# Reading a nanobody interface, one change at a time

The target is a phage ABA sandwich domain-containing protein from bacteria, and the chain shown may be only one domain of it. The binder is a nanobody. Structures and outcomes alike are computed here, so experiments could disagree with them.

Target: MISPVLPIVSESMAESLKKLGFSDMTPFCYRDGVLTEFKEDLLLAPSLQEVQAWIGRRKRLDVLVYREVFFNEVGKFYAVIINRKDGMMRETAKCPTYNLALETGLKVAINFLGKKKRRRKR
Starting binder: QVQLVESGGGSVQAGGSLRLSCAASGYIGNFFLVGWFRQAPGKEREGVAALRTRLGNQYYADSVKGRFTVSLDNAKNTVYLQMNSLKPEDTALYYCAAFKLPGSVLDRPERYDYWGQGTQVTVSA

Predicted structure:
């Protein structure tokens, strides 16, 4: 039984990351849509945190999560995506949890990179 | 040089309504947040309402919830504060303010980089 401590990307997100060149070692993989422990030649299944680090390091996109504090009330979370190449910023809708905000922000970043890669045919 | 200019202040009897405007000289969508503050005589400046310019989220102090509404008209590059059911306690100098960079704490005046000159609202009993 697989019970990861950190939230793992969906198989769809893992496939998108593979197309973008993600190859860092991960403790988990997908086999036919099922999450399993690492094995060579399976689809790598990083945690959200591993993707965040990789995107920042390799793609120069910072995905940051903030928790709102407003009128002394602690609010929901949101993510900001900063493109370090040109300073452009995107923000997500509010999310009830840190991990949902991070996942949402990473989806925005991955989608942006997928559009750029498709245009360049790389 | 972005400037913020408030208008729409005035005198009104309790129970009345006023609509304040905050016009920006630059594209208002470049701000992360636009907020309304007020300062009554002898009191500290306090947050009233705020608006995420790109996402549209609205934030209100408890004292004005249900009575005040913040909104954005992108075509006019203007944020509005609709004030209904006004009370004498709402009498204050009202400021519009903004900042560009995201952050966690959104209601402290020290967070805001750009300020208008203020517009007076006076509510008589």
């Amino acid at each position: 039984m697989i019970s990861p401590v950190l939230p793992i990307v969906s198989e769809s997100m893992a496939e998108s990351l593979k197309k973008l060149g993600f190859s860092d070692m991960t403790p988990f993989c997908y086999r036919d849509g099922v999450l399993t422990e690492f094995k060579e030649d399976l689809l790598l299944a990083p945690s959200l945190q591993e993707v965040q680090a990789w995107i920042g390091r390799r793609k120069r996109l910072d995905v940051l999560v903030y928790r709102e504090v407003f009128f002394n009330e602690v609010g929901k979370f949101y993510a900001v995506i900063i493109n370090r190449k040109d300073g452009m910023m995107r923000e997500t809708a509010k999310c009830p949890t840190y991990n949902l905000a991070l996942e949402t922000g990473l989806k925005v970043a991955i989608n942006f990179l997928g559009k750029k890669k498709r245009r360049r045919k790389r | 040089q972005v400037q913020l200019v408030e208008s729409g202040g005035g005198s009104v009897q309790a129970g009345g309504s006023l609509r304040l405007s905050c016009a920006a000289s630059g594209y208002i969508g470049n701000f992360f947040l636009v907020g309304w503050f007020r300062q009554a005589p002898g009191k500290e400046r306090e947050g009233v309402a705020a608006l995420r310019t790109r996402l549209g989220n609205q934030y209100y102090a408890d004292s004005v919830k249900g009575r005040f509404t913040v909104s954005l008209d992108n075509a006019k590059n203007t944020v509005y504060l609709q004030m209904n059911s006004l009370k004498p306690e709402d009498t204050a100098l009202y400021y519009c303010a903004a900042f560009k960079l995201p952050g966690s704490v959104l209601d402290r005046p020290e967070r805001y980089d750009y300020w208008g000159q203020g517009t007076q609202v006076t509510v008589s009993a």

Residues are numbered sequentially along each chain, not by an antibody scheme.

The target's site combines strand residues (Tyr66 to Phe70, Glu73, Tyr78, Val80, Met89, Glu91) with loop residues (Phe71 and Thr92 to Lys94). It therefore offers greasy and aromatic surface, several acids, and a lysine. In the starting model, the binder's Arg52 and Arg54 pair with target acids, while its third loop, CDR3, lies along Arg67 to Phe71 and reaches Tyr78, Val80 and Met89. The starting design is the first reference, and a change is carried forward only if it is predicted to do better.

## Step 1: Gly103 to Asn, Asp107 to Asn

I'm tempted to drop Gly103 to Asn with Asp107 to Asn from the panel. Would that mean missing a better binder?

Both residues sit in CDR3. Gly103 makes a backbone hydrogen bond to the target's Tyr78. Asp107 lies against Phe70 and Phe71, and its side chain hydrogen-bonds to the backbone of Phe71.

No, drop the pair: predicted binding declines. The model gives no dependable placement for the new side chains, so their contacts can't be read. Perhaps the bulk added at Gly103 disturbs a snug spot, but the two changes aren't separated.

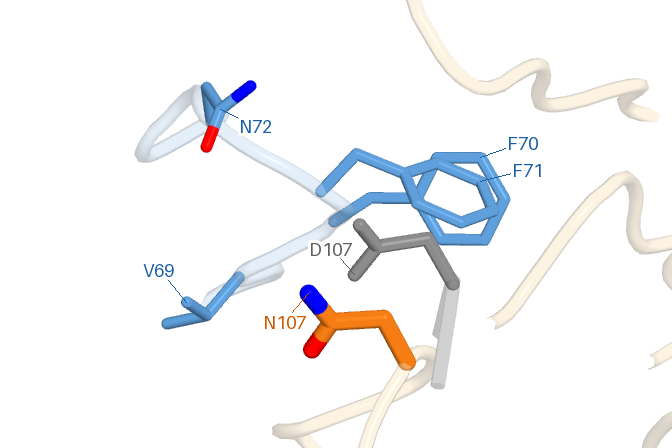
Asp107 to Asn near the target's Val69, Phe70, Phe71 and Asn72 (old side chain gray, new one orange, target residues blue). Only one of the repeated predictions is pictured each time, with dashes for its possible hydrogen bonds; a bond that most other predictions lack is treated as absent in the text.

## Step 2: Phe32 to His, Tyr59 to Val

How does combining Phe32 to His with Tyr59 to Val alter the way the binder recognises the target?

Phe32, in CDR1, rests on the target's Tyr78 and Glu91. Tyr59, in CDR2, hydrogen-bonds to Glu68 and covers Phe70.

Predicted recognition worsens, and the reference stays. The new contacts are again too uncertain to read. Valine can't replace tyrosine's hydrogen bond to Glu68, which probably contributes to the loss, though histidine may share the blame.

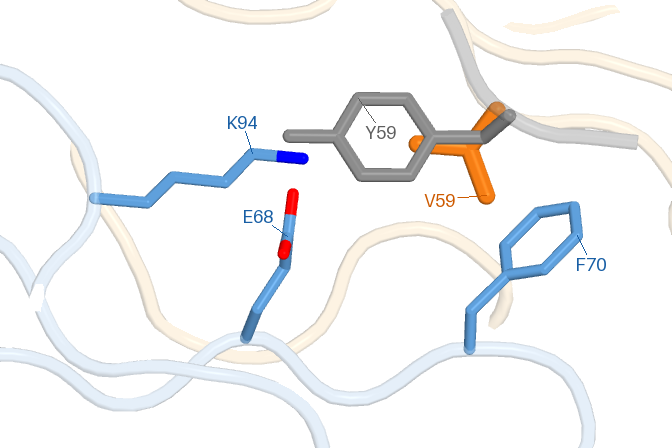
Tyr59 to Val, with the target's Glu68, Phe70 and Lys94.

## Step 3: Phe32 to Ile, Ser104 to Val

Does pairing Phe32 to Ile with Ser104 to Val hurt the binder's binding?

Phe32 still covers Tyr78 and Glu91. Ser104, in CDR3, uses its side chain to hydrogen-bond to the backbone of Arg67, and its own backbone bonds to that of Val69.

Yes, the model expects weaker binding, so neither change is kept. No trustworthy pose shows what replaces the old contacts. Valine has no hydroxyl to offer Arg67's backbone, a likely cost, but the isoleucine could matter too.

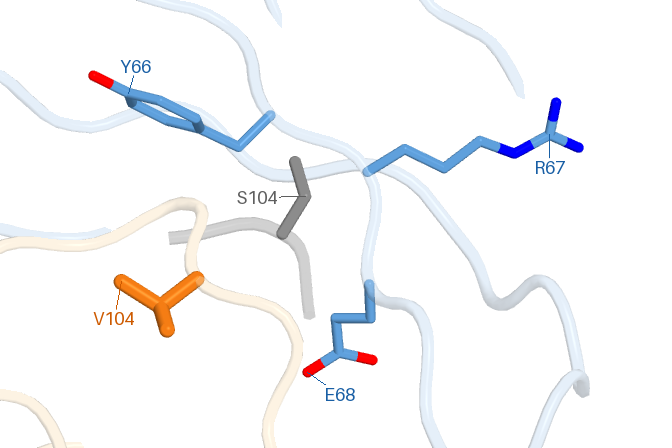
Ser104 to Val, with the target's Tyr66, Arg67 and Glu68.

## Step 4: Asp107 to Met

I'm tempted to drop Asp107 to Met from the panel. Would that mean missing a better binder?

Asp107 touches Phe70 and Phe71 and hydrogen-bonds to the latter's backbone. Here it changes alone.

Yes, keep it: predicted binding improves, and Met107 joins the reference. The methionine now rests on Phe71, without the hydrogen bond. A greasy side chain probably suits this aromatic neighbor better than a charged one.

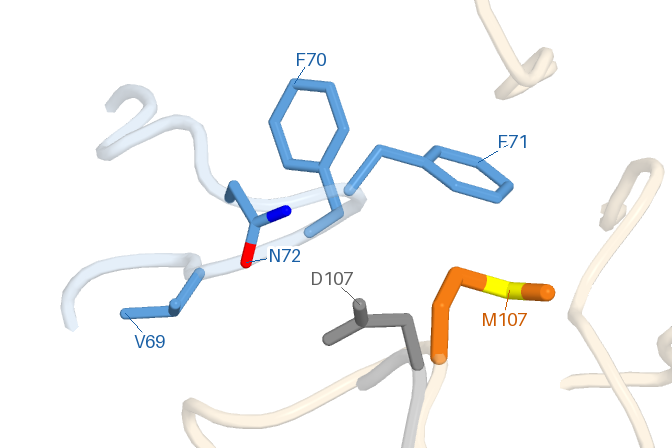
Asp107 to Met, with the target's Val69, Phe70, Phe71 and Asn72.

## Step 5: Arg111 to Glu

How does Arg111 to Glu alter the way the binder recognises the target?

Arg111 is in CDR3 but has no steady contact with the target.

Predicted recognition worsens greatly, and Arg111 stays. The glutamate's position is unreliable, and target contacts don't explain the result. Reversing the charge may upset the binder's own loop, which would make this an indirect effect.

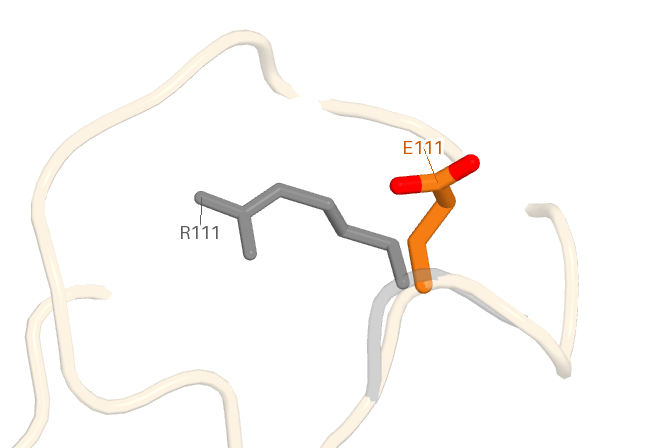
Arg111 to Glu, laid onto the earlier design's pose, with no target residue close enough to draw.

## Step 6: Ser104 to Ala, Met107 to Trp

Does joining Ser104 to Ala with Met107 to Trp hurt the binder's binding?

Ser104 holds the backbones of Arg67 and Val69, as before. Met107 rests on Phe71.

Yes, and by a wide margin in the prediction; the reference is unchanged. Neither replacement has a settled placement. Alanine, like valine earlier, lacks the hydroxyl that reaches Arg67, while tryptophan may simply be too large. The pair can't say which matters more.

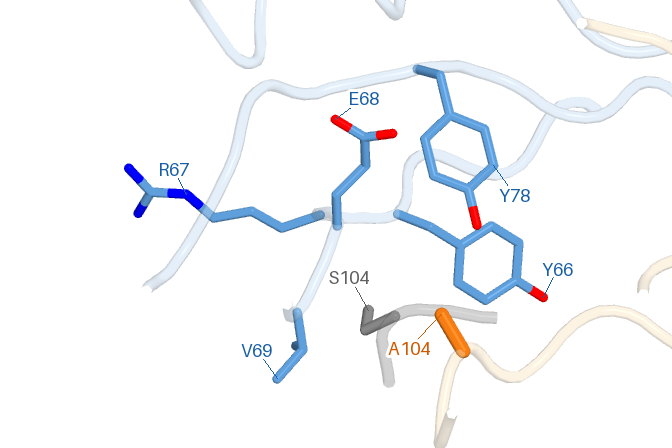
Ser104 to Ala, with the target's Tyr66, Arg67, Glu68, Val69 and Tyr78.

## Step 7: Asn57 to Glu

I'm tempted to drop Asn57 to Glu from the panel. Would that mean missing a better binder?

Asn57, in CDR2, lies against the target's Lys94.

No, the variant is predicted to bind about the same, and it isn't carried forward. Glu57 touches Ala93 and Lys94, and its side chain hydrogen-bonds to Lys94's backbone. Nearby, Tyr59 gains contact with Lys94 while Leu106 loses Phe70. Glu57 also comes near the target's Glu68, and that like-charge repulsion may offset the gains.

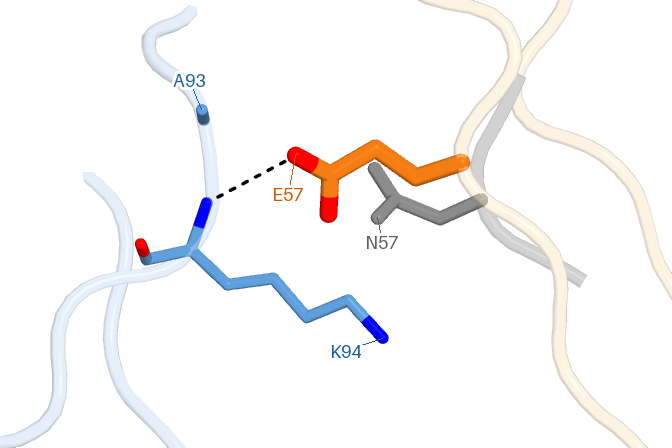
Asn57 to Glu, with the target's Ala93 and Lys94.

## Step 8: Tyr59 to Trp, Pro102 to Val

How does combining Tyr59 to Trp with Pro102 to Val alter the way the binder recognises the target?

Tyr59 bonds to Glu68 and covers Phe70. Pro102, in CDR3, sits on a greasy patch of Tyr78, Val80 and Met89.

Predicted recognition is far worse, so both original residues remain. The new arrangement can't be resolved. Tryptophan keeps the aromatic character but is bulkier and lacks tyrosine's hydroxyl; either difference could hurt, as could the loss of proline.

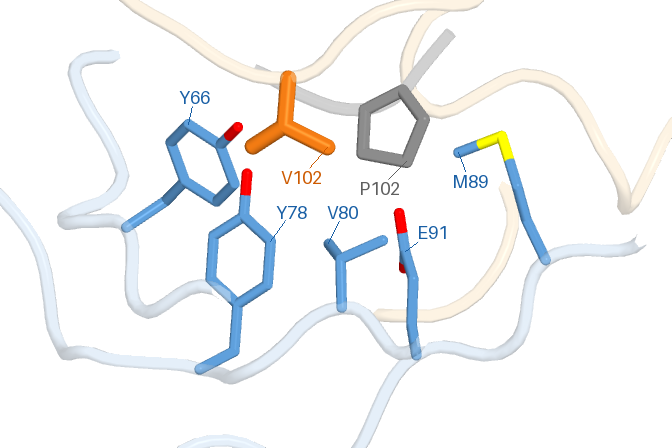
Pro102 to Val, with the target's Tyr66, Tyr78, Val80, Met89 and Glu91.

## Step 9: Tyr59 to Gln, Ser104 to Leu

Does pairing Tyr59 to Gln with Ser104 to Leu hurt the binder's binding?

Both residues keep their roles: Tyr59 at Glu68 and Phe70, Ser104 at the backbones of Arg67 and Val69.

Yes, the predicted loss is large, and the reference stands. No reliable contacts emerge for either newcomer. Glutamine is polar but has no aromatic ring for Phe70, and leucine is greasy where serine made a hydrogen bond. Their shares of the damage remain unknown.

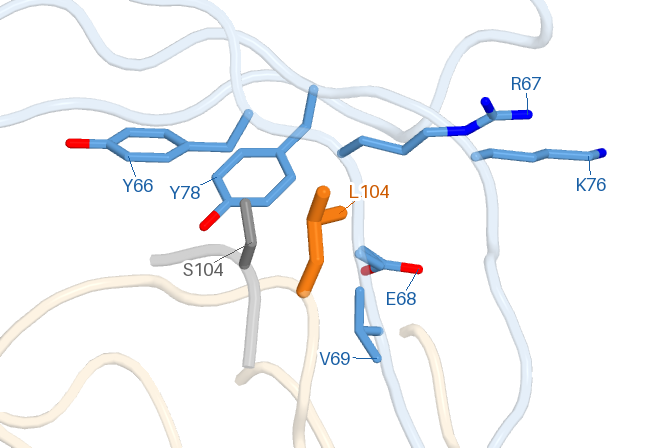
Ser104 to Leu, laid onto the earlier design's pose, with the target's Tyr66, Arg67, Glu68, Val69, Lys76 and Tyr78.

## Step 10: Leu55 to Ser, Pro102 to Ile

I'm tempted to drop Leu55 to Ser with Pro102 to Ile from the panel. Would that mean missing a better binder?

Leu55, in CDR2, touches Thr92 in the reference. Pro102 covers Tyr78, Val80 and Met89.

No, drop the pair: binding is predicted to fall sharply. The contacts that follow are unclear. Isoleucine is as greasy as the patch it faces, so greasiness alone may not be enough at 102; the smaller serine at 55 may also cost contact.

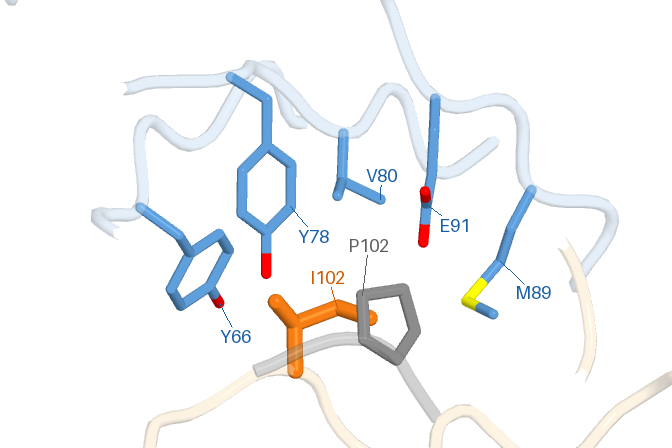
Pro102 to Ile, with the target's Tyr66, Tyr78, Val80, Met89 and Glu91.

## Step 11: Gly29 to Leu, Leu55 to Tyr

How does combining Gly29 to Leu with Leu55 to Tyr alter the way the binder recognises the target?

Gly29, in CDR1, has no steady target contact. Leu55 touches Thr92.

Predicted recognition improves, and both changes enter the reference. Leu29 still touches nothing steadily, whereas Tyr55 reaches Glu91, Thr92 and Ala93, and its side chain hydrogen-bonds to Glu91's backbone. Tyrosine's larger, partly polar side chain plausibly accounts for the gain, but leucine's part was not tested alone.

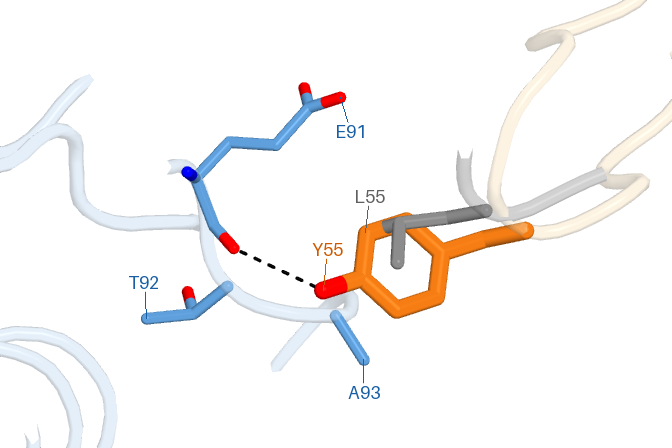
Leu55 to Tyr, with the target's Glu91, Thr92 and Ala93.

## Step 12: Thr53 to Val, Asn57 to Asp

Does joining Thr53 to Val with Asn57 to Asp hurt the binder's binding?

Both positions are in CDR2. Thr53 has no steady target contact, and Asn57 lies against Lys94.

No, predicted binding is essentially unchanged, so the reference keeps Thr53 and Asn57. Val53 remains without contact, while Asp57 forms a salt bridge with Lys94. Opposite charges suit each other, yet the new bridge brings no visible net gain in this pair.

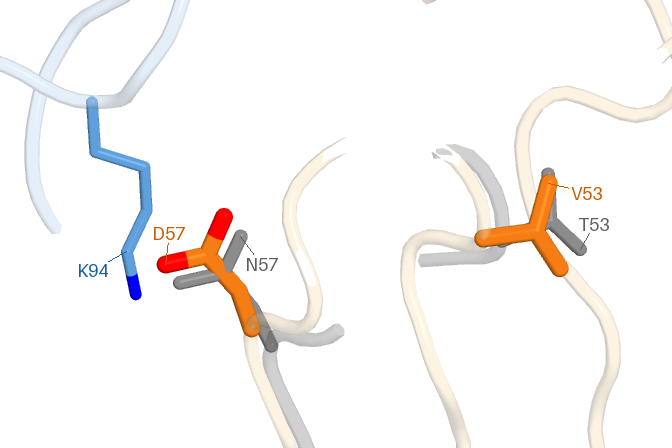
Asn57 to Asp and Thr53 to Val, with the target's Lys94.

## Step 13: Pro102 to Lys

I'm tempted to drop Pro102 to Lys from the panel. Would that mean missing a better binder?

Pro102 still covers Tyr78, Val80 and Met89, and this time nothing else changes.

No, drop it: the model predicts a large decline. Lysine's placement is not dependable. A long, charged side chain is probably a poor match for this largely greasy patch.

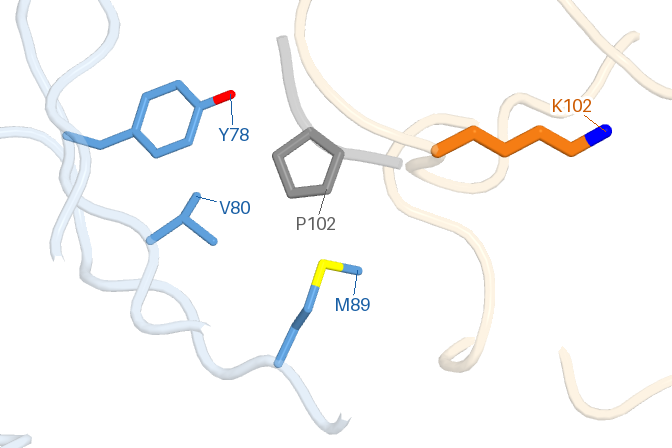
Pro102 to Lys, laid onto the earlier design's pose, with the target's Tyr78, Val80 and Met89.

## Step 14: Tyr55 to His, Asn57 to Ile

How does combining Tyr55 to His with Asn57 to Ile alter the way the binder recognises the target?

Tyr55 touches Glu91, Thr92 and Ala93 and hydrogen-bonds to Glu91's backbone. Asn57 lies against Lys94.

Predicted recognition is much worse, and neither change is kept. The model can't place the new side chains firmly. Histidine is smaller than tyrosine, and isoleucine offers no polar group near Lys94; either could contribute.

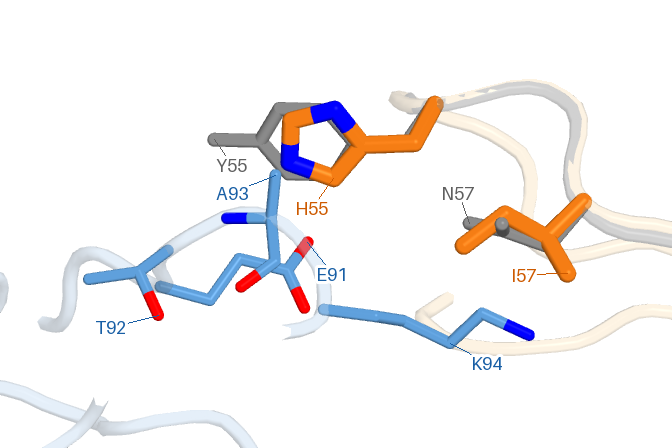
Tyr55 to His and Asn57 to Ile, laid onto the earlier design's pose, with the target's Glu91, Thr92, Ala93 and Lys94.

## Step 15: Asn57 to Asp, Phe99 to Arg

Does pairing Asn57 to Asp with Phe99 to Arg hurt the binder's binding?

Asn57 lies against Lys94. Phe99, in CDR3, has no steady target contact.

No, it helps: the predicted gain is large, and both changes join the reference. Asp57 again forms its salt bridge with Lys94, Arg99 touches nothing steadily, and Leu101 loses Met89. Since Asp57 brought no gain alongside Val53, the bridge alone may not explain this result. Arg99 may act within the binder, but the contacts don't settle it.

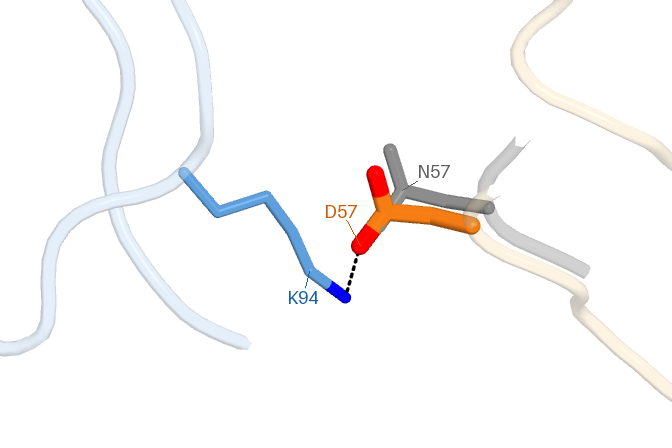
Asn57 to Asp, with the target's Lys94.

## What this target wants from a binder

The best design overall is the one from step 15, predicted to bind far better than the start. It carries Leu29, Tyr55, Asp57, Arg99 and Met107.

Best design: QVQLVESGGGSVQAGGSLRLSCAASGYILNFFLVGWFRQAPGKEREGVAALRTRYGDQYYADSVKGRFTVSLDNAKNTVYLQMNSLKPEDTALYYCAARKLPGSVLMRPERYDYWGQGTQVTVSA

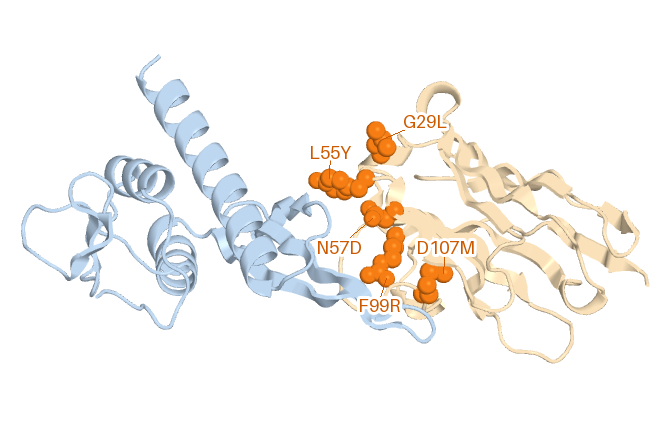
The whole complex, target pale blue and binder pale orange, with side chains that differ from the start as orange spheres.

The predictions favor a proline at 102 against Tyr78, Val80 and Met89. Lysine fails there by itself, and valine and isoleucine fail in pairs. Serine at 104 looks valuable for its hydrogen bond to Arg67's backbone: valine, alanine and leucine all accompany losses, though never alone.

Tyrosine at 59 serves both Glu68 and Phe70, and no paired replacement matches it. Phenylalanine at 32 also looks worth keeping, on similarly shared evidence. At 107, facing Phe71, methionine beats aspartate on its own; tryptophan is best avoided, with the caution that it was tried only in a pair.

Near Glu91 to Ala93, tyrosine at 55 is favored over leucine, serine or histidine, but always with a partner change. Position 57, beside Lys94, tolerates asparagine, glutamate or aspartate; isoleucine is doubtful. Arg52 and Arg54 pair with the target's acids and were never varied, so keeping them is sensible rather than proven.

Finally, respect residues that touch nothing. Reversing the charge at Arg111 is predicted to be very costly, and Arg99 arrives with a large gain that the contacts leave unexplained.